Interviewer: The target is a DUF222 domain-containing protein from Nocardioides immobilis, with this sequence: MIRTGIYWQREVYDLARSAYVADLDATPAGPAFFVDWLRCALDEHAARTPEARADRAANLPEVTAGCGFNQMYPLPAGLLEQVKEAITEDRKQLGRASSRSAFAREAVLVAVEAARRRRGGTLPPPNQLPNRRPRRYP

The starting binder is a nanobody, numbered sequentially along its chain: QVQLQESGGGLVEAGGSLRLSCLGSGLSNLRLNMGWFRQAPGKEREFVASITWSGLITNYADSVKGRFTISRDNAKNTVYLQMSSLKPEDTAVYYCAGYEHYDIYVWGQGTQVTVSS

Computed backbone of the complex, before any changes:
Amino acid sequence: MIRTGIYWQREVYDLARSAYVADLDATPAGPAFFVDWLRCALDEHAARTPEARADRAANLPEVTAGCGFNQMYPLPAGLLEQVKEAITEDRKQLGRASSRSAFAREAVLVAVEAARRRRGGTLPPPNQLPNRRPRRYP
Amino acid sequence: QVQLQESGGGLVEAGGSLRLSCLGSGLSNLRLNMGWFRQAPGKEREFVASITWSGLITNYADSVKGRFTISRDNAKNTVYLQMSSLKPEDTAVYYCAGYEHYDIYVWGQGTQVTVSS
């Protein structure tokens, strides 16, 4: 694990927290902590092809620029390398420029939209504990 | 259309080992995370292990940590569950599942594992 800074816009961070709350009961192995949710969002986005990343990014709602802040997270070294490789792929194949923080915000917003669609278009407040019963499998 | 087929189940003595396989077929451009679940008679289906498409993130149920190992070979579209130090309580039908963003898209049909005393 490497302590890694991510620069957040407040709106993006609040959306990520809301999606994490929504995903707590989603299973198969729901996130134990927010950092687990974040690692999953980064891993899935970095694993996509450059075209798939661009397509999902094109469908994201706009986020208002505002005051930002930095927060540190323990991330696996292999995940950071995968993110770096994905940023390079996007630049070389599609001419898309990004930074680690911009990539992370995009990955998070893609995961937020997936959580929103699963809940029919809404998300819980960022600090609300879920009231739902655990999912049952057939 | 994605389909999953489990194999490798069977009868094994306590303390023994088995390796389960899950072969995926369908859309080759779909990069799914994979999980193993199990269901014993009269019980609810429970989570066993999961692995992301990248292979970088794995998760295990507490009851199997240190005994089971999940892995994948994306070139073969196959996910494995190496089961060691098997106990009678591991007896169940084992299912693989494909998912993205915590949503299960597809289940396999299951393979029986029976661990005798």
């Amino acid at each position: 694990m490497i302590r890694t800074g991510i620069y957040w816009q407040r709106e993006v961070y609040d959306l990520a927290r809301s999606a994490y709350v929504a995903d707590l009961d989603a299973t198969p192995a729901g996130p134990a902590f927010f950092v687990d949710w974040l690692r999953c969002a980064l891993d899935e986005h970095a694993a996509r092809t450059p075209e798939a990343r661009a397509d999902r990014a094109a469908n994201l709602p706009e986020v208002t620029a505002g005051c930002g802040f930095n927060q540190m997270y323990p991330l696996p070294a292999g995940l950071l390398e995968q993110v770096k490789e994905a940023i390079t792929e996007d630049r070389k194949q599609l001419g898309r420029a990004s930074s680690r923080s911009a990539f992370a915000r995009e990955a998070v917003l893609v995961a937020v939209e997936a959580a929103r669609r699963r809940r029919g278009g809404t998300l819980p407040p960022p600090n609300q504990l879920p009231n739902r019963r655990p999912r049952r499998y057939p | 259309q994605v389909q999953l087929q489990e194999s490798g189940g069977g009868l094994v003595e306590a303390g023994g080992s088995l390796r389960l396989s899950c072969l995926g077929s369908g859309l080759s451009n779909l990069r799914l995370n994979m999980g193993w679940f199990r269901q014993a008679p009269g019980k609810e289906r429970e989570f066993v292990a999961s692995i992301t498409w990248s292979g970088l993130i794995t998760n295990y149920a507490d009851s199997v940590k240190g005994r089971f190992t999940i892995s994948r070979d994306n070139a073969k579209n196959t996910v494995y569950l190496q089961m060691s130090s098997l106990k009678p309580e591991d007896t169940a039908v084992y299912y693989c599942a494909g998912y993205e963003h915590y949503d299960i898209y597809v289940w396999g049909q299951g393979t029986q594992v029976t661990v005798s005393s």

Where does it sit?

Designer: Against a mostly helical surface that includes the target's D43, E44 and A47, with loop residues such as P28 and P31 alongside. All structures and binding outcomes here are computed predictions, not measurements.

Interviewer: Take R to Q at position 31 with W to Y at position 53. Binder R31 hydrogen-bonds to the backbone of target A47, and W53 rests against that alanine. Keep or toss?

Designer: Toss; predicted binding worsens greatly. Q31 bonds to the backbone of target A47 and R48, but Y53 only grazes D43 and A47. Binder E100 also ends up near target E44, where like charges may repel. Neither swap can be blamed individually.

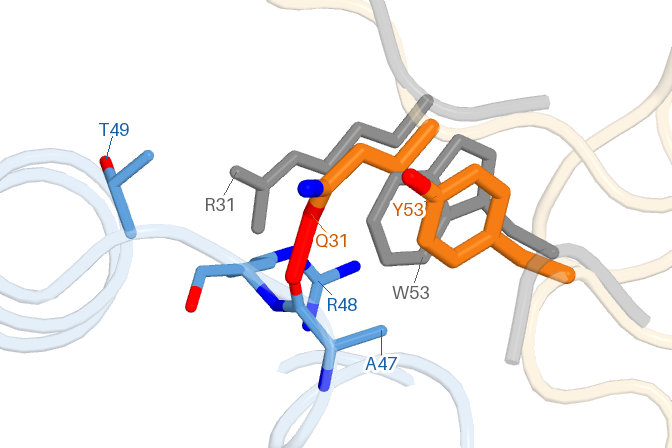
R to Q at position 31 and W to Y at position 53 near target A47, R48 and T49, with old side chains gray, new ones orange and target residues blue. Throughout, dashed lines are the polar contacts of just the one model drawn; the description keeps to bonds found in a majority of the models.

Interviewer: Try R to F at position 31 with Y to F at position 102. Besides R31's bond, this involves binder Y102, which lies against target D23, A26, G30, P31 and C40 and bonds to R135 through its backbone. True or false: affinity would rise.

Designer: False; predicted affinity drops sharply. F31 packs against target A47, R48 and T49, and F102 finds T27 and W37, but both hydrogen bonds go. The nanobody shifts, and its framework loses contacts with target Y137 and P138. The added nonpolar packing apparently cannot compensate.

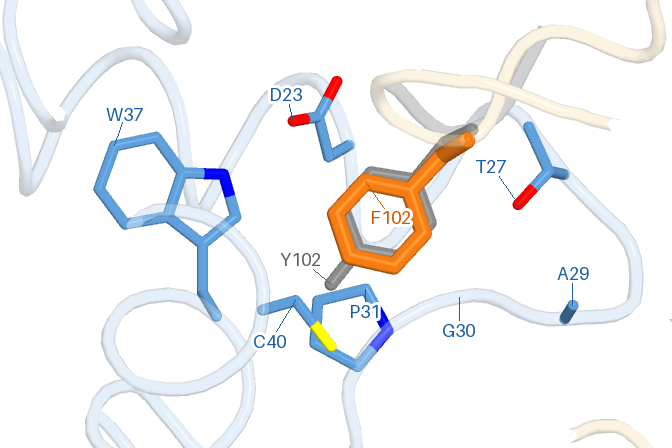
Y to F at position 102, with target D23, T27, P31, W37 and C40.

Interviewer: Should I expect a boost from R to L at position 31 with S to T at position 54? The old residues hydrogen-bond to target A47 and D43, respectively.

Designer: No, expect a steep decline, with no reliable pose. Leucine's side chain cannot hydrogen-bond, and threonine's extra methyl may crowd D43, though both explanations are guesses.

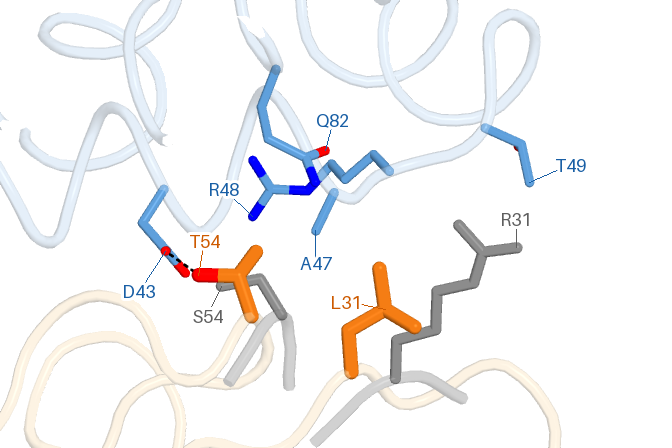
S to T at position 54 and R to L at position 31, with target D43, A47 and R48.

Interviewer: Binder Y99, in CDR3, leans on target P28. Can Y to Q at position 99 be regarded as beneficial?

Designer: No, it is predicted to be detrimental. Q99 makes no lasting contact, binder F47 also leaves P28, and H101 loses its bond to target R48. Aromatic rings pack well against proline, and this one may also brace its neighbours.

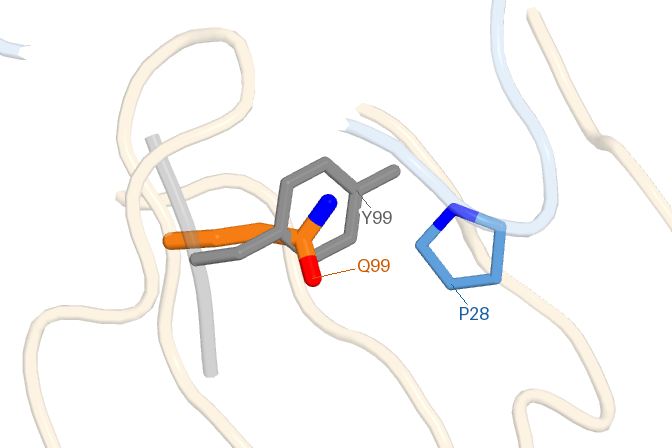
Y to Q at position 99, beside target P28.

Interviewer: Evaluate S to D at position 54, replacing the serine that bonds to target D43: better, worse or equivalent?

Designer: A much worse binder by prediction, without a dependable pose. The swap probably puts one negative charge against another where a small hydroxyl used to donate a hydrogen bond.

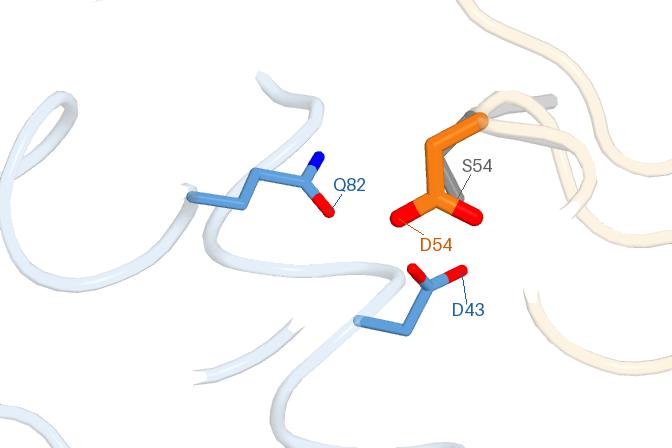
S to D at position 54, near target D43 and Q82.

Interviewer: Binder H101 hydrogen-bonds to target E44 and R48 and packs against E44, A111 and A114. How would binding shift with H to Y at position 101?

Designer: It would probably strengthen, and this design becomes the incumbent. Y101 gives up the side-chain bond to E44 but keeps the backbone bond, the bond to R48 and the packing, which now extends to R48. The larger ring likely fills the space between helices better.

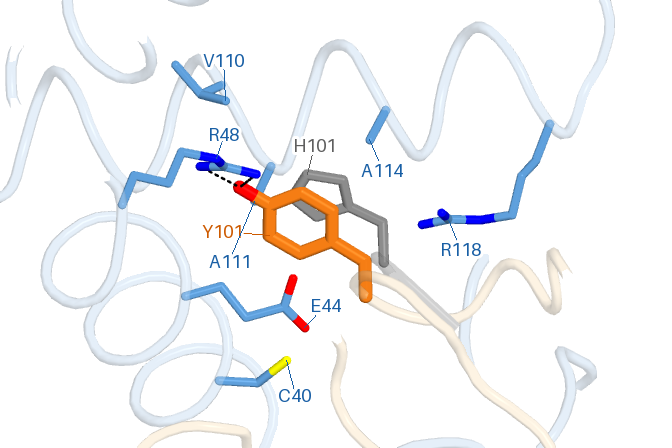
H to Y at position 101, among target E44, R48, A111 and A114.

Interviewer: In that incumbent, binder E100 forms a salt bridge with target R56, and D103 with target R118. E to H at position 100 with D to T at position 103: keep or toss?

Designer: Keep; predicted binding improves, making this the incumbent. Both salt bridges go, and T103 merely brushes R118, but H100 packs against target E44 and hydrogen-bonds to it. Replacing an acid with a donor near E44 plausibly helps, although the swaps' contributions cannot be separated.

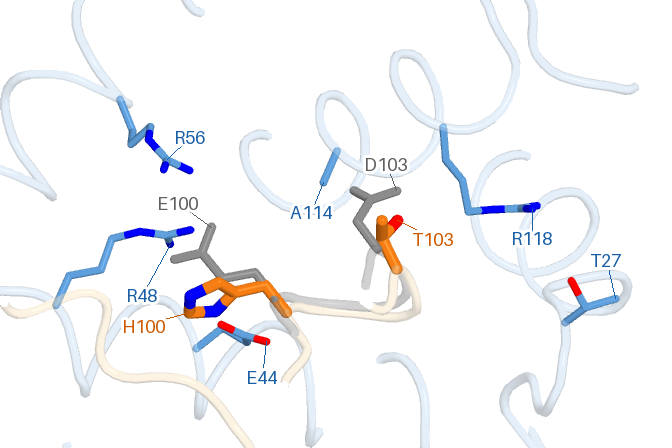
E to H at position 100 and D to T at position 103, with target E44, R56 and R118.

Interviewer: Consider S to Y at position 54, Y to S at positions 101 and 102, and T to K at position 103. The old residues meet the target around D43, E44, P31 and, faintly, R118, in that order. True or false: affinity would rise.

Designer: False; modelled affinity falls heavily, and no convincing pose emerges. Losing both rings probably hollows out the interface, while Y54 may be too bulky and K103 may repel target R118.

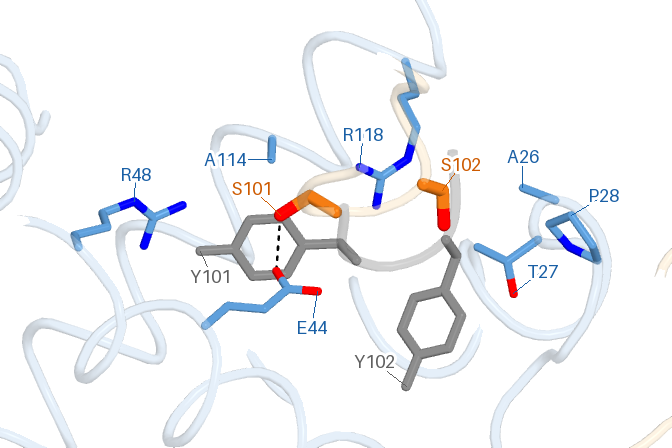
Y to S at positions 101 and 102, with target T27, P28, E44, R48 and A114.

Interviewer: Binder N29, in CDR1, has no stable contact with the target. Should I expect a boost from N to P at position 29?

Designer: No, expect essentially no change, so the incumbent stands. Binder W53 picks up packing against target A47, but P29 itself stays off the interface, which probably explains the indifference.

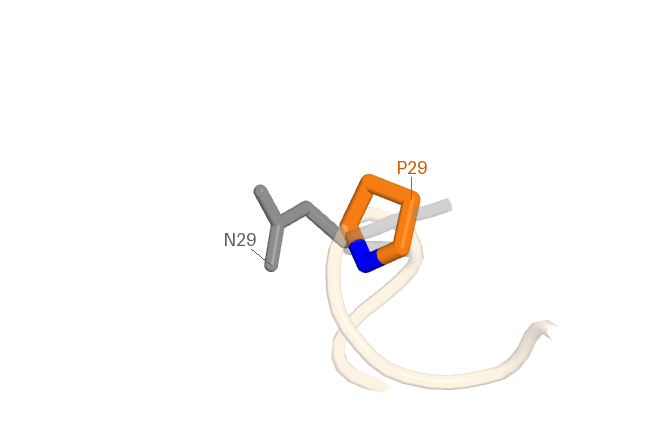
N to P at position 29, with no target residue close enough to draw.

Interviewer: Combine N to P at position 29 with L to I at position 56, I to L at position 57 and Y to N at position 105. Binder L56 touches target G78 and Q82, I57 touches R39 and D43, and the others make no regular contact. Can this be regarded as beneficial?

Designer: Yes, the prediction says so, and the whole set enters the incumbent. I56 adds target L79 to its contacts, L57 keeps the same partners, and P29 and N105 stay clear. A snugger hydrophobic fit at L79 is plausible, but unproven amid the other swaps.

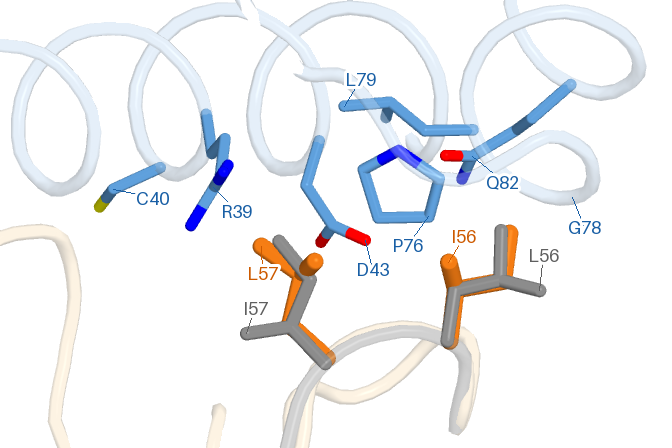
L to I at position 56 and I to L at position 57, with target R39, D43, G78, L79 and Q82.

Interviewer: Evaluate I to L at position 56, L to I at position 57, Y to F at position 102 and T to D at position 103. Their current target partners include L79 for I56, R39 for L57, P31 and W37 for Y102, and marginally R118 for T103.

Designer: A far worse binder, as computed. L56 loses L79, I57 and F102 keep their predecessors' contacts, and D103 regains the salt bridge to R118. Contacts alone hardly explain such a drop. The other swaps restore residues from earlier incumbents, so I suspect Y102's missing hydroxyl, though it is not isolated.

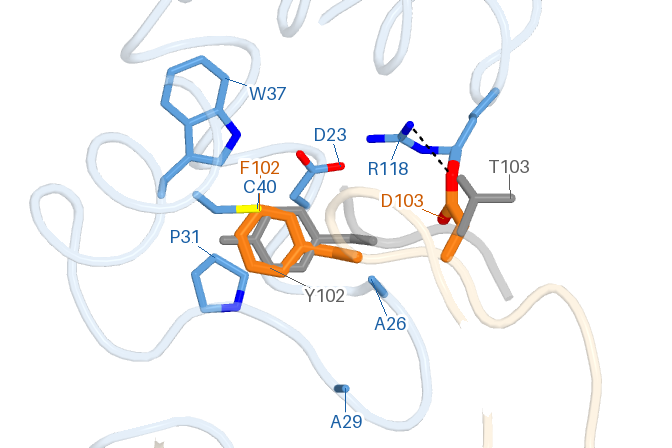
Y to F at position 102 and T to D at position 103, with target D23, P31, W37, C40 and R118.

Interviewer: Binder Y99 now just skims target E44, while Y102 nestles among D23, G30, P31, W37 and C40. How would binding shift with Y to H at position 99 and Y to G at position 102?

Designer: It would likely weaken a great deal. H99 has no persistent contact, and G102 offers only a backbone bond to target T27. The pose moves, and binder N33 and Y101 lose bonds to target E44. That suggests the ring at 102 anchors the loop, although the swap at 99 may contribute.

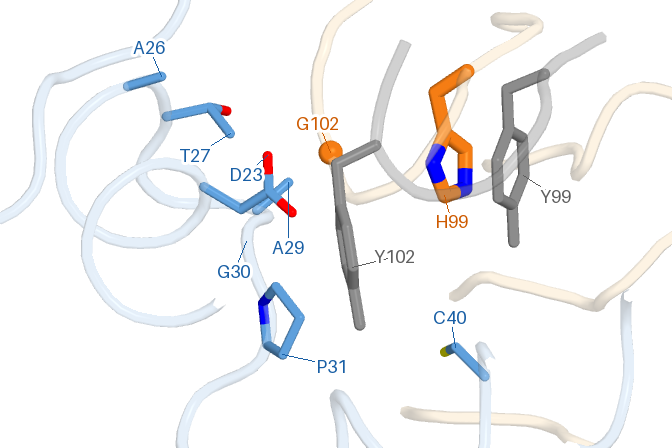
Y to G at position 102 and Y to H at position 99, with target D23, T27, G30, P31 and C40.

Interviewer: Binder I56 covers target G78, L79 and Q82, and Y101 contacts E44, R48, A111 and A114. I to R at position 56 with Y to R at position 101: keep or toss?

Designer: Toss; predicted binding is much poorer, with no trustworthy pose. Long, charged side chains probably suit neither of these partly nonpolar patches, and R101 could also repel target R48.

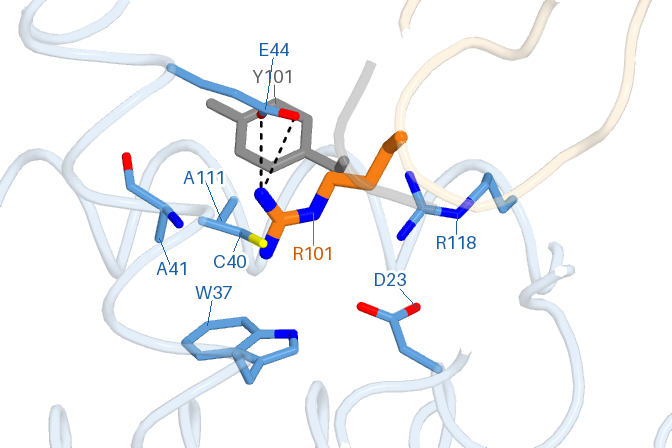
Y to R at position 101, with target C40, A41, E44, A111 and R118.

Interviewer: Take Y to E at position 99, Y to S at position 101, Y to F at position 102 and I to K at position 104. Y101 and Y102 have the contacts just described, Y99 skims target E44, and I104 grazes T27 and P28. True or false: affinity would rise.

Designer: False; predicted affinity plunges, and the pose is unresolved. S101 removes a well-packed ring, and E99 may bring an acid close to target E44, but any of the swaps could contribute.

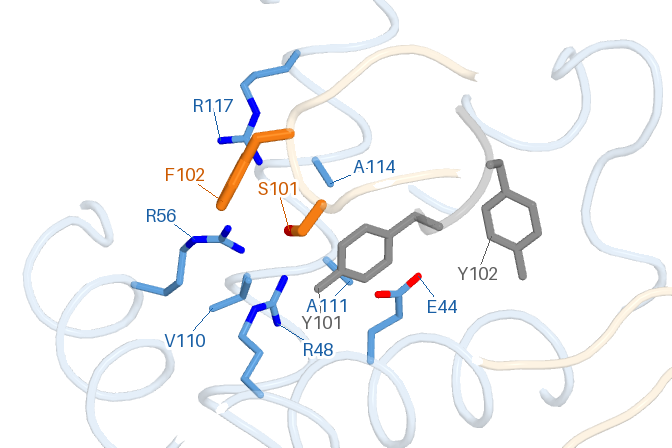
Y to F at position 102 and Y to S at position 101, laid onto the earlier design's pose near target E44, R48, A111 and A114.

Interviewer: Binder T103 sits at the edge of target R118's reach. Should I expect a boost from T to Q at position 103?

Designer: No, expect about the same binding, so T103 stays. The longer glutamine does pack against R118, but that contact seems to count for little.

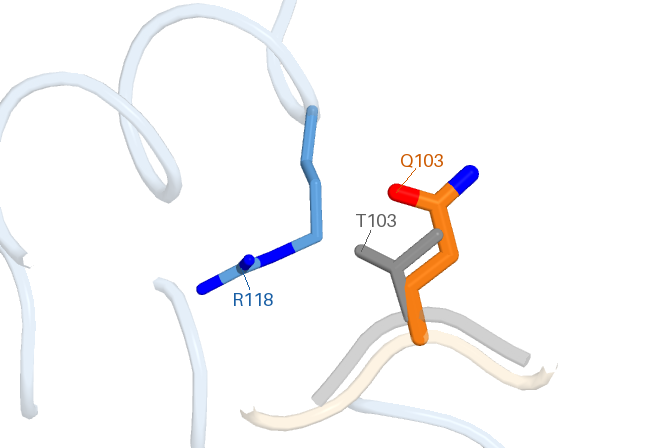
T to Q at position 103, beside target R118.

Interviewer: Which design is best overall?

Designer: The incumbent, carrying P29, I56, L57, H100, Y101, T103 and N105. Its modelled interface is confident, and it is predicted to bind far better than the starting nanobody.

Its sequence is: QVQLQESGGGLVEAGGSLRLSCLGSGLSPLRLNMGWFRQAPGKEREFVASITWSGILTNYADSVKGRFTISRDNAKNTVYLQMSSLKPEDTAVYYCAGYHYYTINVWGQGTQVTVSS

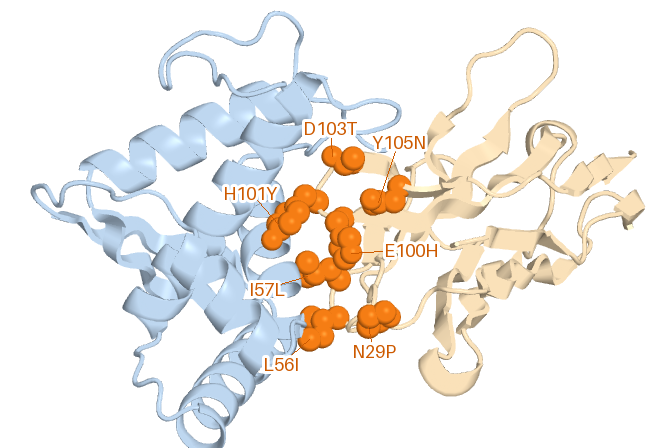
The whole final complex, with the target pale blue, the binder pale orange and side chains that differ from the start as orange spheres.

Interviewer: What does this target want from a binder?

Designer: The predictions favor a pair of CDR3 tyrosines: Y101 against target E44, R48, A111 and A114, and Y102 against D23, G30, P31, W37 and C40. They also favor hydrogen-bond donors facing the target's acids, with binder N33 and H100 at E44, and T52 and a small S54 at D43. Branched hydrophobic side chains suit positions 56 and 57, while binder F37 and W107 cover target P28. R31 and Y99 look worth retaining, whereas position 29 is tolerant and 103 needs no salt bridge.

The predictions argue against an acid facing target D43 and, less directly, E44. They also disfavor shrinking either anchoring tyrosine, phenylalanine at 102 and arginine at 56 or 101, though that evidence comes only from combined swaps.